Mutating a minibinder against a GatB/YqeY domain-containing protein

The target is a GatB/YqeY domain-containing protein from Betaproteobacteria.

Target sequence: MTLKARINEDVKAAMRARDAKTLGPLRLLMAAIKQKEVDERITLDDDAIVAVIGKMLKQRRDSITPYAAAGRVDMSEVSRLVKMRLVAGA

Starting binder: SSLSSSSRRIRLIVLFFILYLLLPILLEAKSPKERERVRESIRRILEEIVEVDPDYRDIVRLIWSVVKPGDPRLIRRLLEEIADFIEEEIKRLQ

A model of the two together, with the target as the first chain:
């Protein structure tokens, strides 16, 4: 089964679960795939779909405001804080 | 049934990307009921990640421990960690 077919199954599963919040992201991904297939007149294979995801991720990271920079925490510190939260929640 | 290592990796990239897209919606939720709906959507994605690869169980529990209380600072750091993870996984497919 191709990745495209599996993403279509994810859409169907979200519809069956009445999961409107997940449908949005899934439809956004499918629209990006379809746009590229139409523009290039091809069917995307799995590697090409992964490339679409990579591009979408980069675009979204570029649009995120840098407010985290003003209160920036080391990445290992974030992992440690999250682990401490998990222990406290047990 | 069982997926190849490459197919499993690609499936996980999709699921983590959907998670990446859901987390800002959690931050932007306008009501406790909307926030709860987004949280439930996130929980379903996390469950599917573990179904694809049970080795992710500890990471998924960690992610849920951040998502459930909904602390915006921790969720924003989680977004950066997920983005880094997806980028690293994409690089490994090359």
């Amino acid at each position: 089964m191709t990745l495209k077919a599996r993403i279509n199954e994810d859409v169907k599963a979200a519809m069956r679960a009445r999961d409107a919040k997940t449908l949005g992201p899934l439809r956004l991904l499918m629209a990006a795939i379809k746009q590229k297939e139409v523009d290039e007149r091809i069917t995307l294979d799995d590697d090409a779909i992964v490339a679409v995801i990579g591009k979408m991720l980069k675009q979204r990271r570029d649009s995120i405001t840098p407010y985290a920079a003003a209160g920036r925490v080391d990445m290992s510190e974030v992992s440690r804080l999250v682990k401490m939260r998990l222990v406290a929640g047990a | 049934s069982s997926l190849s290592s490459s197919s499993r990796r690609i499936r996980l990239i999709v699921l983590f990307f959907i998670l990446y897209l859901l987390l800002p919606i959690l931050l932007e939720a306008k009501s406790p009921k909307e926030r709860e709906r987004v949280r439930e959507s996130i929980r379903r994605i996390l469950e599917e990640i573990v179904e694809v690869d049970p080795d992710y169980r500890d990471i998924v529990r960690l992610i849920w421990s951040v998502v459930k209380p909904g602390d915006p600072r921790l969720i924003r750091r989680l977004l950066e960690e997920i983005a880094d993870f997806i980028e690293e996984e994409i690089k490994r497919l090359q």

Every structure and binding outcome here comes from computation, not measurement.

The first candidate combines E80D and A83Y in binder helix 4, where Glu80 forms a salt bridge with the target's Arg61 and Ala83 rests against the same arginine. The predicted grip on the target loosens sharply. Asp80 hardly reaches Arg61, Tyr83 lies against target Leu57 and Arg61, and binder Glu87 loses its contacts with both. The bulky ring may be crowding its neighbor out, though the two mutations can't be separated here.

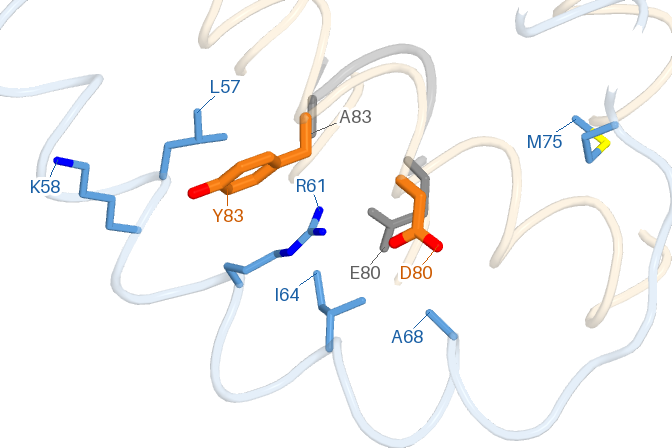
E80D and A83Y near target Leu57 and Arg61, with old side chains in gray, new ones in orange and target residues in blue. In every panel, a dashed line is a polar contact in that particular model; a bond that most other predictions lack is treated as absent in the text.

P69I changes a binder loop proline that has no stable contact with the target. The target is expected to be bound far worse than by the starting design. Ile69 makes no stable contact either, so the contacts don't explain this. Proline restricts the backbone and may help the loop position the helices.

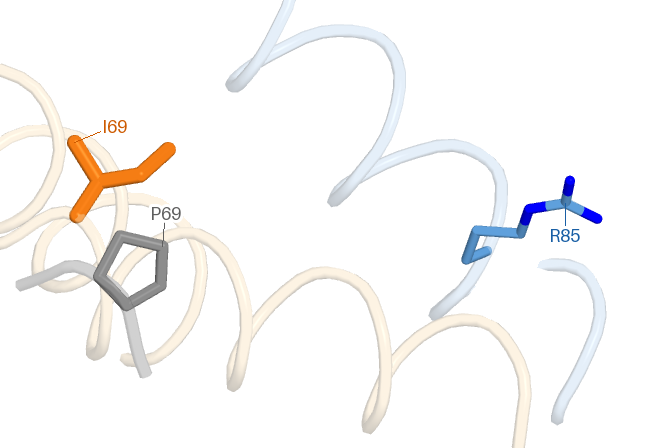
P69I, shown with target Arg85.

R11E and L21I both fall in helix 1. Binder Arg11 pairs with target Asp10 while lying against the like-charged Arg6, and binder Leu21 touches target Pro25 and Arg60. Once both mutations are introduced, the modelled interaction weakens greatly. No reliable bound arrangement emerges. Glutamate could repel Asp10, or the branched isoleucine could fit poorly.

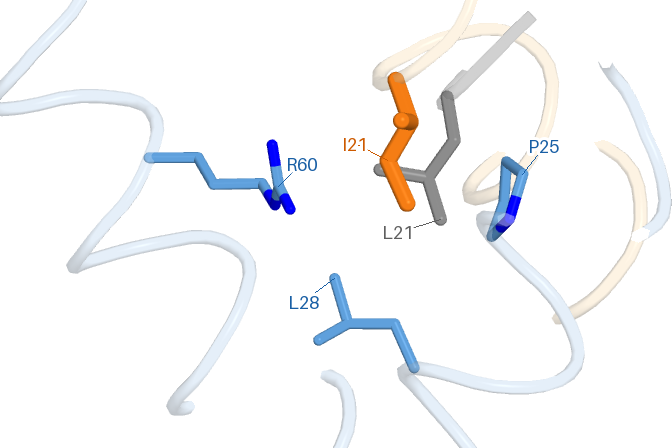
L21I beside target Pro25, Leu28 and Arg60.

Next come F17W and R73N. Phe17 in helix 1 sits against the target's Ile53, Met56 and Leu57, while Arg73 in helix 4 only grazes target Gly71 and Val73. The predicted call is much reduced binding. The binder can't be placed with confidence, and one plausible reading is that tryptophan is too large for this hydrophobic patch.

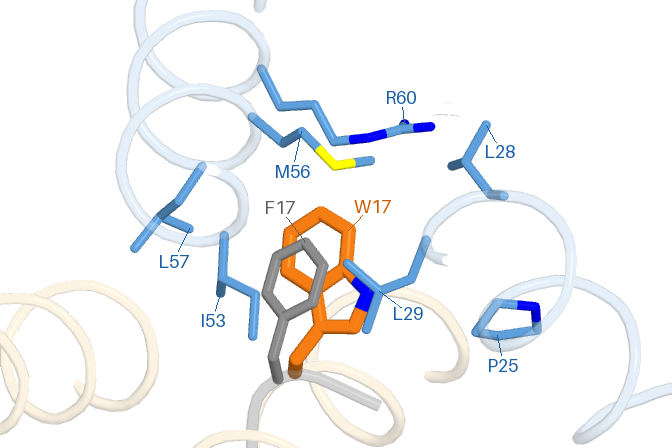
F17W among target residues including Ile53, Met56 and Leu57.

F17V changes the same phenylalanine, together with R76W at a helix 4 position with no lasting target contact. The pair makes predicted binding far weaker. Again there is no trustworthy complex. Valine may be too short to cover the patch, which would suggest a need for something phenylalanine-sized, although neither mutation at position 17 comes alone.

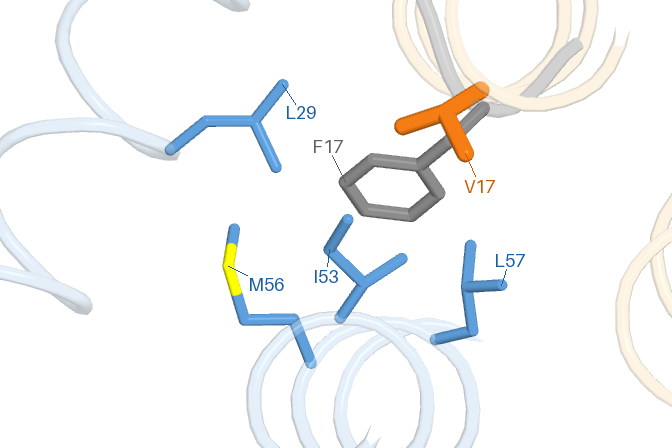
F17V facing target Leu29, Ile53, Met56 and Leu57.

E80R reverses the charge of the binder glutamate that pairs with target Arg61. Computed binding remains comparable, and the starting design stays in place. Arg80 only brushes Arg61, so that salt bridge appears dispensable, perhaps because binder Asp84 and Glu87 also engage the arginine. This shifts suspicion in the first candidate toward A83Y.

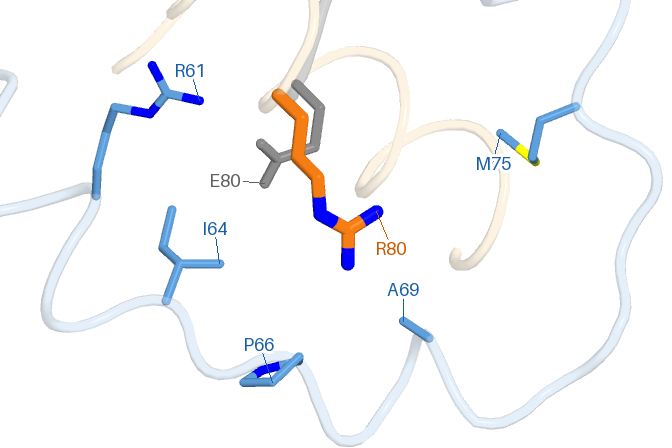
E80R near target Arg61, Ile64 and Met75.

A83Q and L93F enlarge two helix 4 residues: Ala83, against target Arg61, and Leu93, against target Val50. The modelled grip loosens. Gln83 adds a hydrogen bond to the backbone of target Leu57, and Phe93 touches target Asp47 as well as Val50, but binder Glu80 loses its salt bridge and Glu87 its packing. Both larger residues at position 83 come with disturbed neighbors, suggesting that room there is limited.

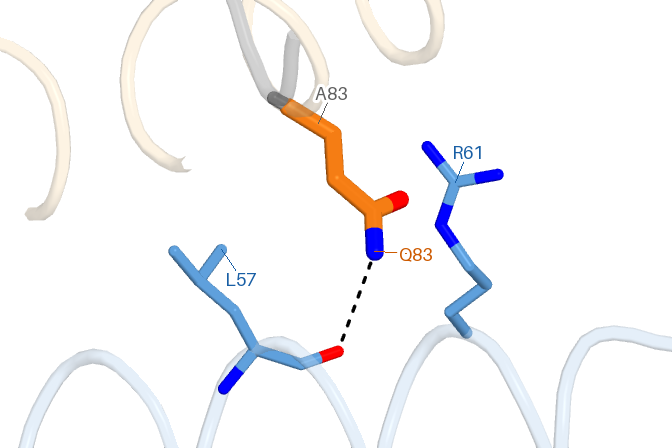
A83Q beside target Leu57 and Arg61.

I18V and L22V shorten two helix 1 side chains. Ile18 contacts target Pro25 and Leu26, and Leu22 contacts target Lys21 and Pro25. Following these mutations, the target is predicted to be bound far worse than by the best design so far. No dependable binding mode is found. Valine has less reach and a lower helix propensity, and either could matter.

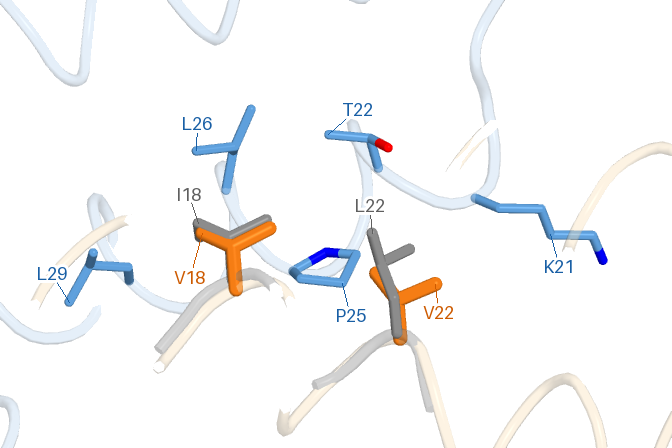
I18V and L22V opposite target Lys21, Pro25 and Leu26.

R44K replaces the helix 2 arginine that forms a salt bridge with Asp19 in a target loop. Once it is introduced, the computed interaction weakens. Lys44 makes only glancing contact with target Ala17 and Asp19. Since the charge is unchanged, the bridge probably depends on arginine's length and its broad guanidinium group.

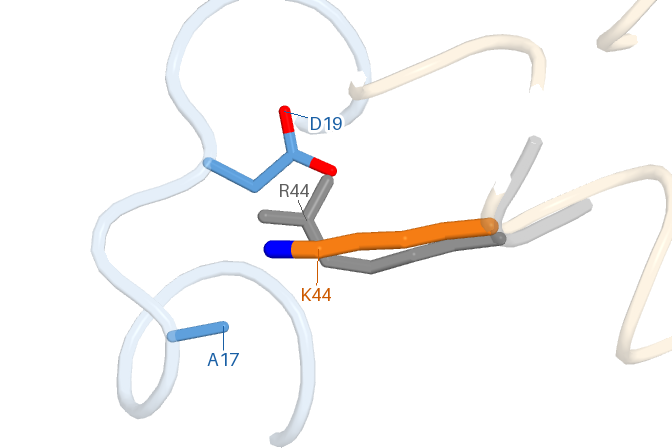
R44K near target Ala17 and Asp19.

I59A trims a helix 3 isoleucine that has no consistent target contact. The prediction is enhanced binding, and this becomes the best design so far. Ala59 nestles against target Arg85 and Leu86, and binder Tyr56 gains a hydrogen bond to the backbone of target Ala90. Removing bulk seems to let the target's C-terminal end come closer.

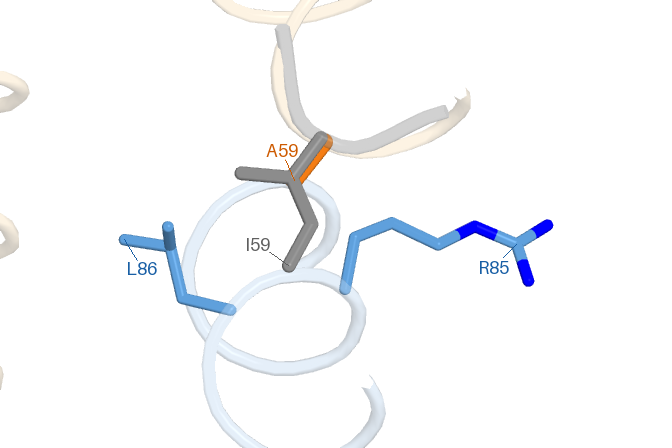
I59A, shown with target Arg85 and Leu86.

R11Y and L74N are added on top of I59A. Binder Arg11 lies by target Arg6 and Asp10, and Leu74 in helix 4 touches target Met75 and Val78. Together they make predicted binding stronger, and both are carried forward. Tyr11 lies across target Leu3, Arg6 and Asp10 and hydrogen bonds to Asp10, while Asn74 just skims Met75. Tyrosine plausibly removes the repulsion with Arg6 while keeping a polar link to Asp10, but its contribution isn't isolated.

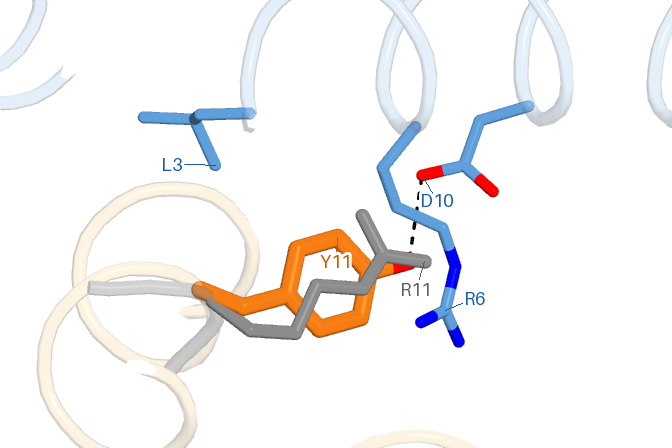
R11Y beside target Leu3, Arg6 and Asp10.

F85M and E87D are in helix 4. Phe85 touches target Leu86, and Glu87 lies against target Leu57 and Arg61, forming a salt bridge with the latter. Modelled binding stays about level, so neither is kept. Met85 has no stable contact, and Asp87 scarcely reaches its partners. These contacts look expendable, so losing those of Glu87 may not by itself explain the results at position 83.

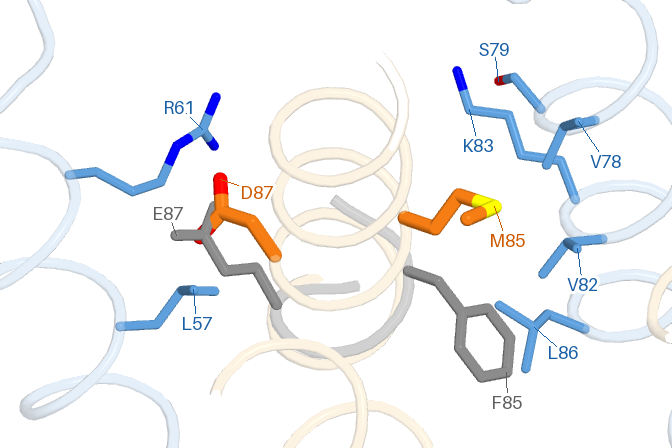
F85M and E87D with target residues including Leu57, Arg61 and Leu86.

Y11L and A59L replace the binder tyrosine bonded to target Asp10 and the alanine against target Arg85 and Leu86. The predicted grip slackens greatly. Leu11 still touches target Leu3 and Arg6 but loses Asp10, which now has the like-charged binder Glu48 nearby. Leu59 has no steady contact, just as isoleucine had none. Both a missing hydrogen bond and restored bulk could contribute.

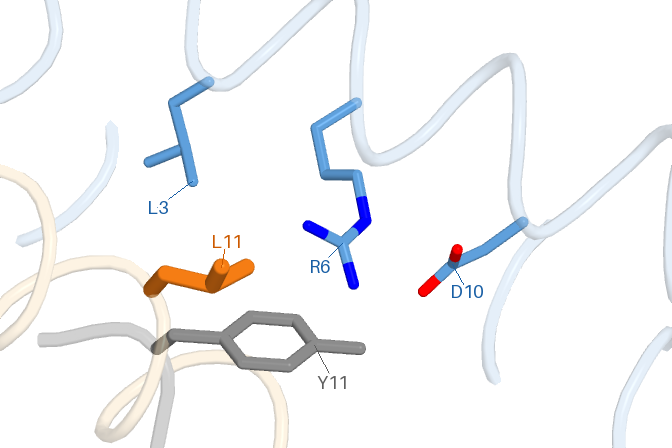
Y11L beside target Leu3, Arg6 and Asp10.

V14L and L78D alter Val14 in helix 1, which meets target Leu3 and Ile7, and Leu78 in helix 4, which lightly touches target Val82. The target is expected to be bound much worse than by the best design so far. The complex is too uncertain to read. Leucine may overfill a snug site, or aspartate may upset the binder's own hydrophobic packing.

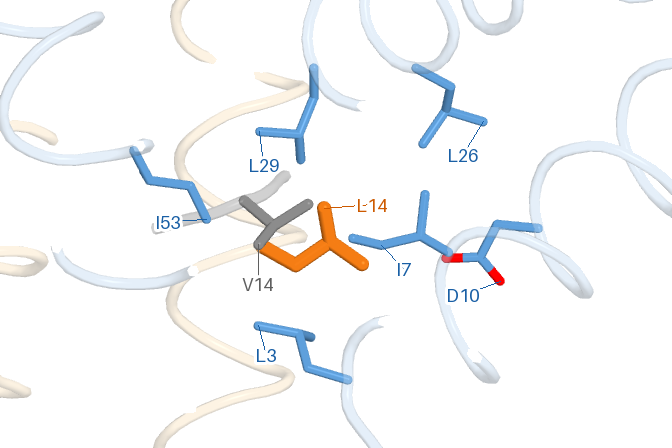
V14L among target residues including Leu3, Ile7 and Ile53.

Y11S and N74Y change binder Tyr11, which spans target Leu3, Arg6 and Asp10, and binder Asn74, at the edge of target Met75. With both in place, the computed interaction weakens markedly. Ser11 offers only a hydrogen bond to Arg6, while Tyr74 leans on Met75. Binder Glu48 loses its salt bridge with Arg6 and sits near Asp10. That acid pairing also appears with leucine at position 11, so tyrosine may help organize this charged cluster.

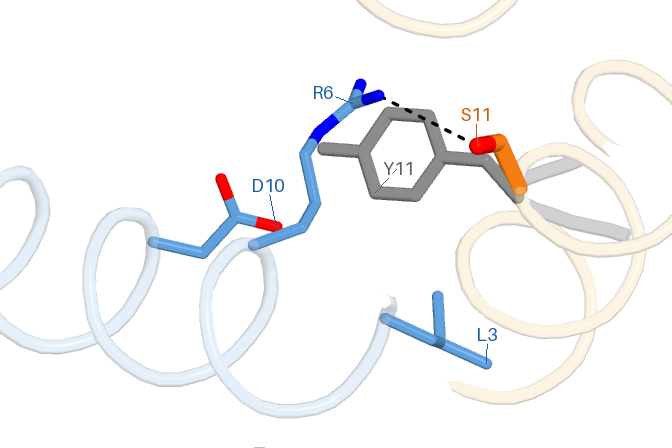
Y11S beside target Leu3, Arg6 and Asp10.

Now take I10Q with R73N. Ile10 in helix 1 touches target Leu3, Asp46 and Val50, and binder Arg73 has no stable contact in this design. The predicted call is enhanced binding, and both mutations are kept. Gln10 stays against Val50 and hydrogen bonds to target Asp47, while Asn73 makes no steady contact. The new bond is a plausible reason, though an indirect effect of R73N can't be excluded. Its presence here also makes F17W the likelier cause of the earlier loss.

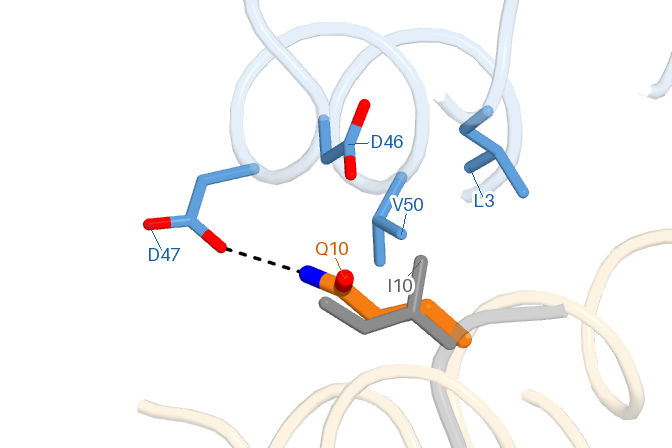
I10Q near target Leu3, Asp46, Asp47 and Val50.

S41Y and D55Q replace Ser41 in helix 2, which hydrogen bonds to target Asp19, and Asp55 in helix 3, which has no regular target partner. They make modelled binding far weaker. Tyr41 rests on target Thr22 instead, and Gln55 remains unengaged. Binder Arg44 loses its bridge to Asp19, and binder Leu22 and Val38 come off target Lys21. The large ring probably pushes this stretch of the target away.

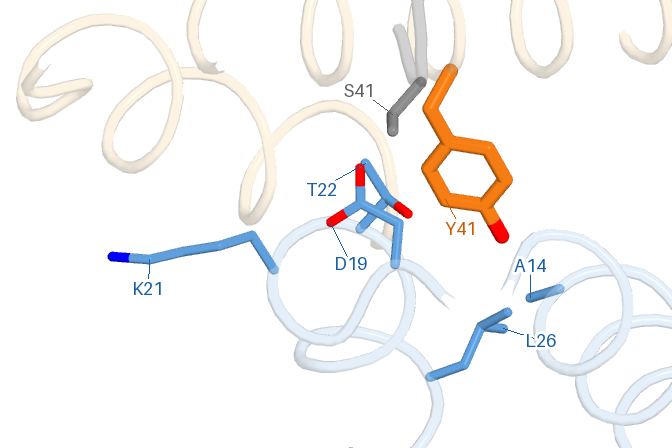
S41Y near target Asp19, Lys21 and Thr22.

D53N and D58S remove negative charges from a binder loop and helix 3, at positions without lasting target contacts. Predicted binding remains comparable, and neither is carried forward. The new residues stay unengaged, and although binder Val14 picks up a contact with target Ile53, these two charges seem to matter little.

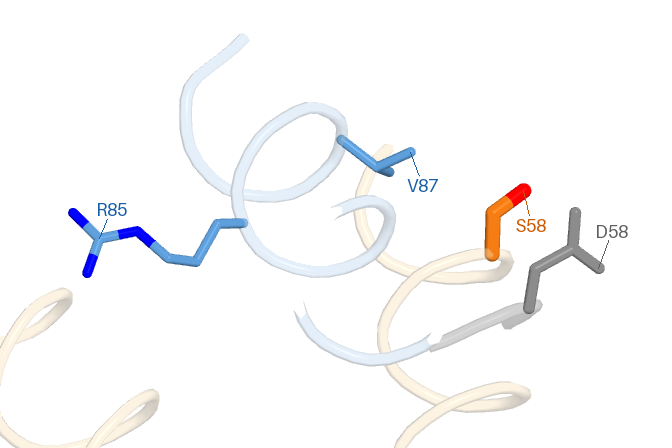
D58S, shown with target Arg85 and Val87.

The best design overall carries I10Q, R11Y, I59A, R73N and L74N. It is predicted to bind far better than the starting design, with a confidently modelled interface.

Final binder: SSLSSSSRRQYLIVLFFILYLLLPILLEAKSPKERERVRESIRRILEEIVEVDPDYRDAVRLIWSVVKPGDPNNIRRLLEEIADFIEEEIKRLQ

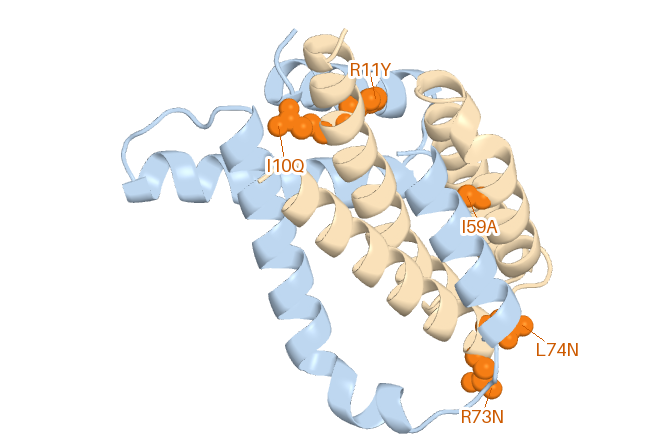
The final complex, with the target in pale blue, the binder in pale orange and the side chains that differ from the start as orange spheres.

So what does this target want? The predictions favor a hydrophobic face on binder helix 1, with Val14 against target Leu3 and Ile7, Phe17 against target Ile53, Met56 and Leu57, and Ile18, Leu21 and Leu22 around target Pro25. Every candidate that reshapes these residues fares far worse, although each carries two mutations. At the end of that face, the favored side chains both pack and hydrogen bond: glutamine at 10 for target Asp47, and tyrosine at 11 for target Arg6 and Asp10.

Elsewhere on the binder, the predictions favor a small polar Ser41 and a long Arg44 for target Asp19, and alanine at 59 and 83, where the chains come close. Acidic helix 4 residues surround target Arg61, though the bridge from either Glu80 or Glu87 appears dispensable. The things to avoid are bulk at 41, 59 or 83, lysine at 44, and swapping Pro69 for isoleucine, which is predicted to be costly even though that position has no steady contact with the target.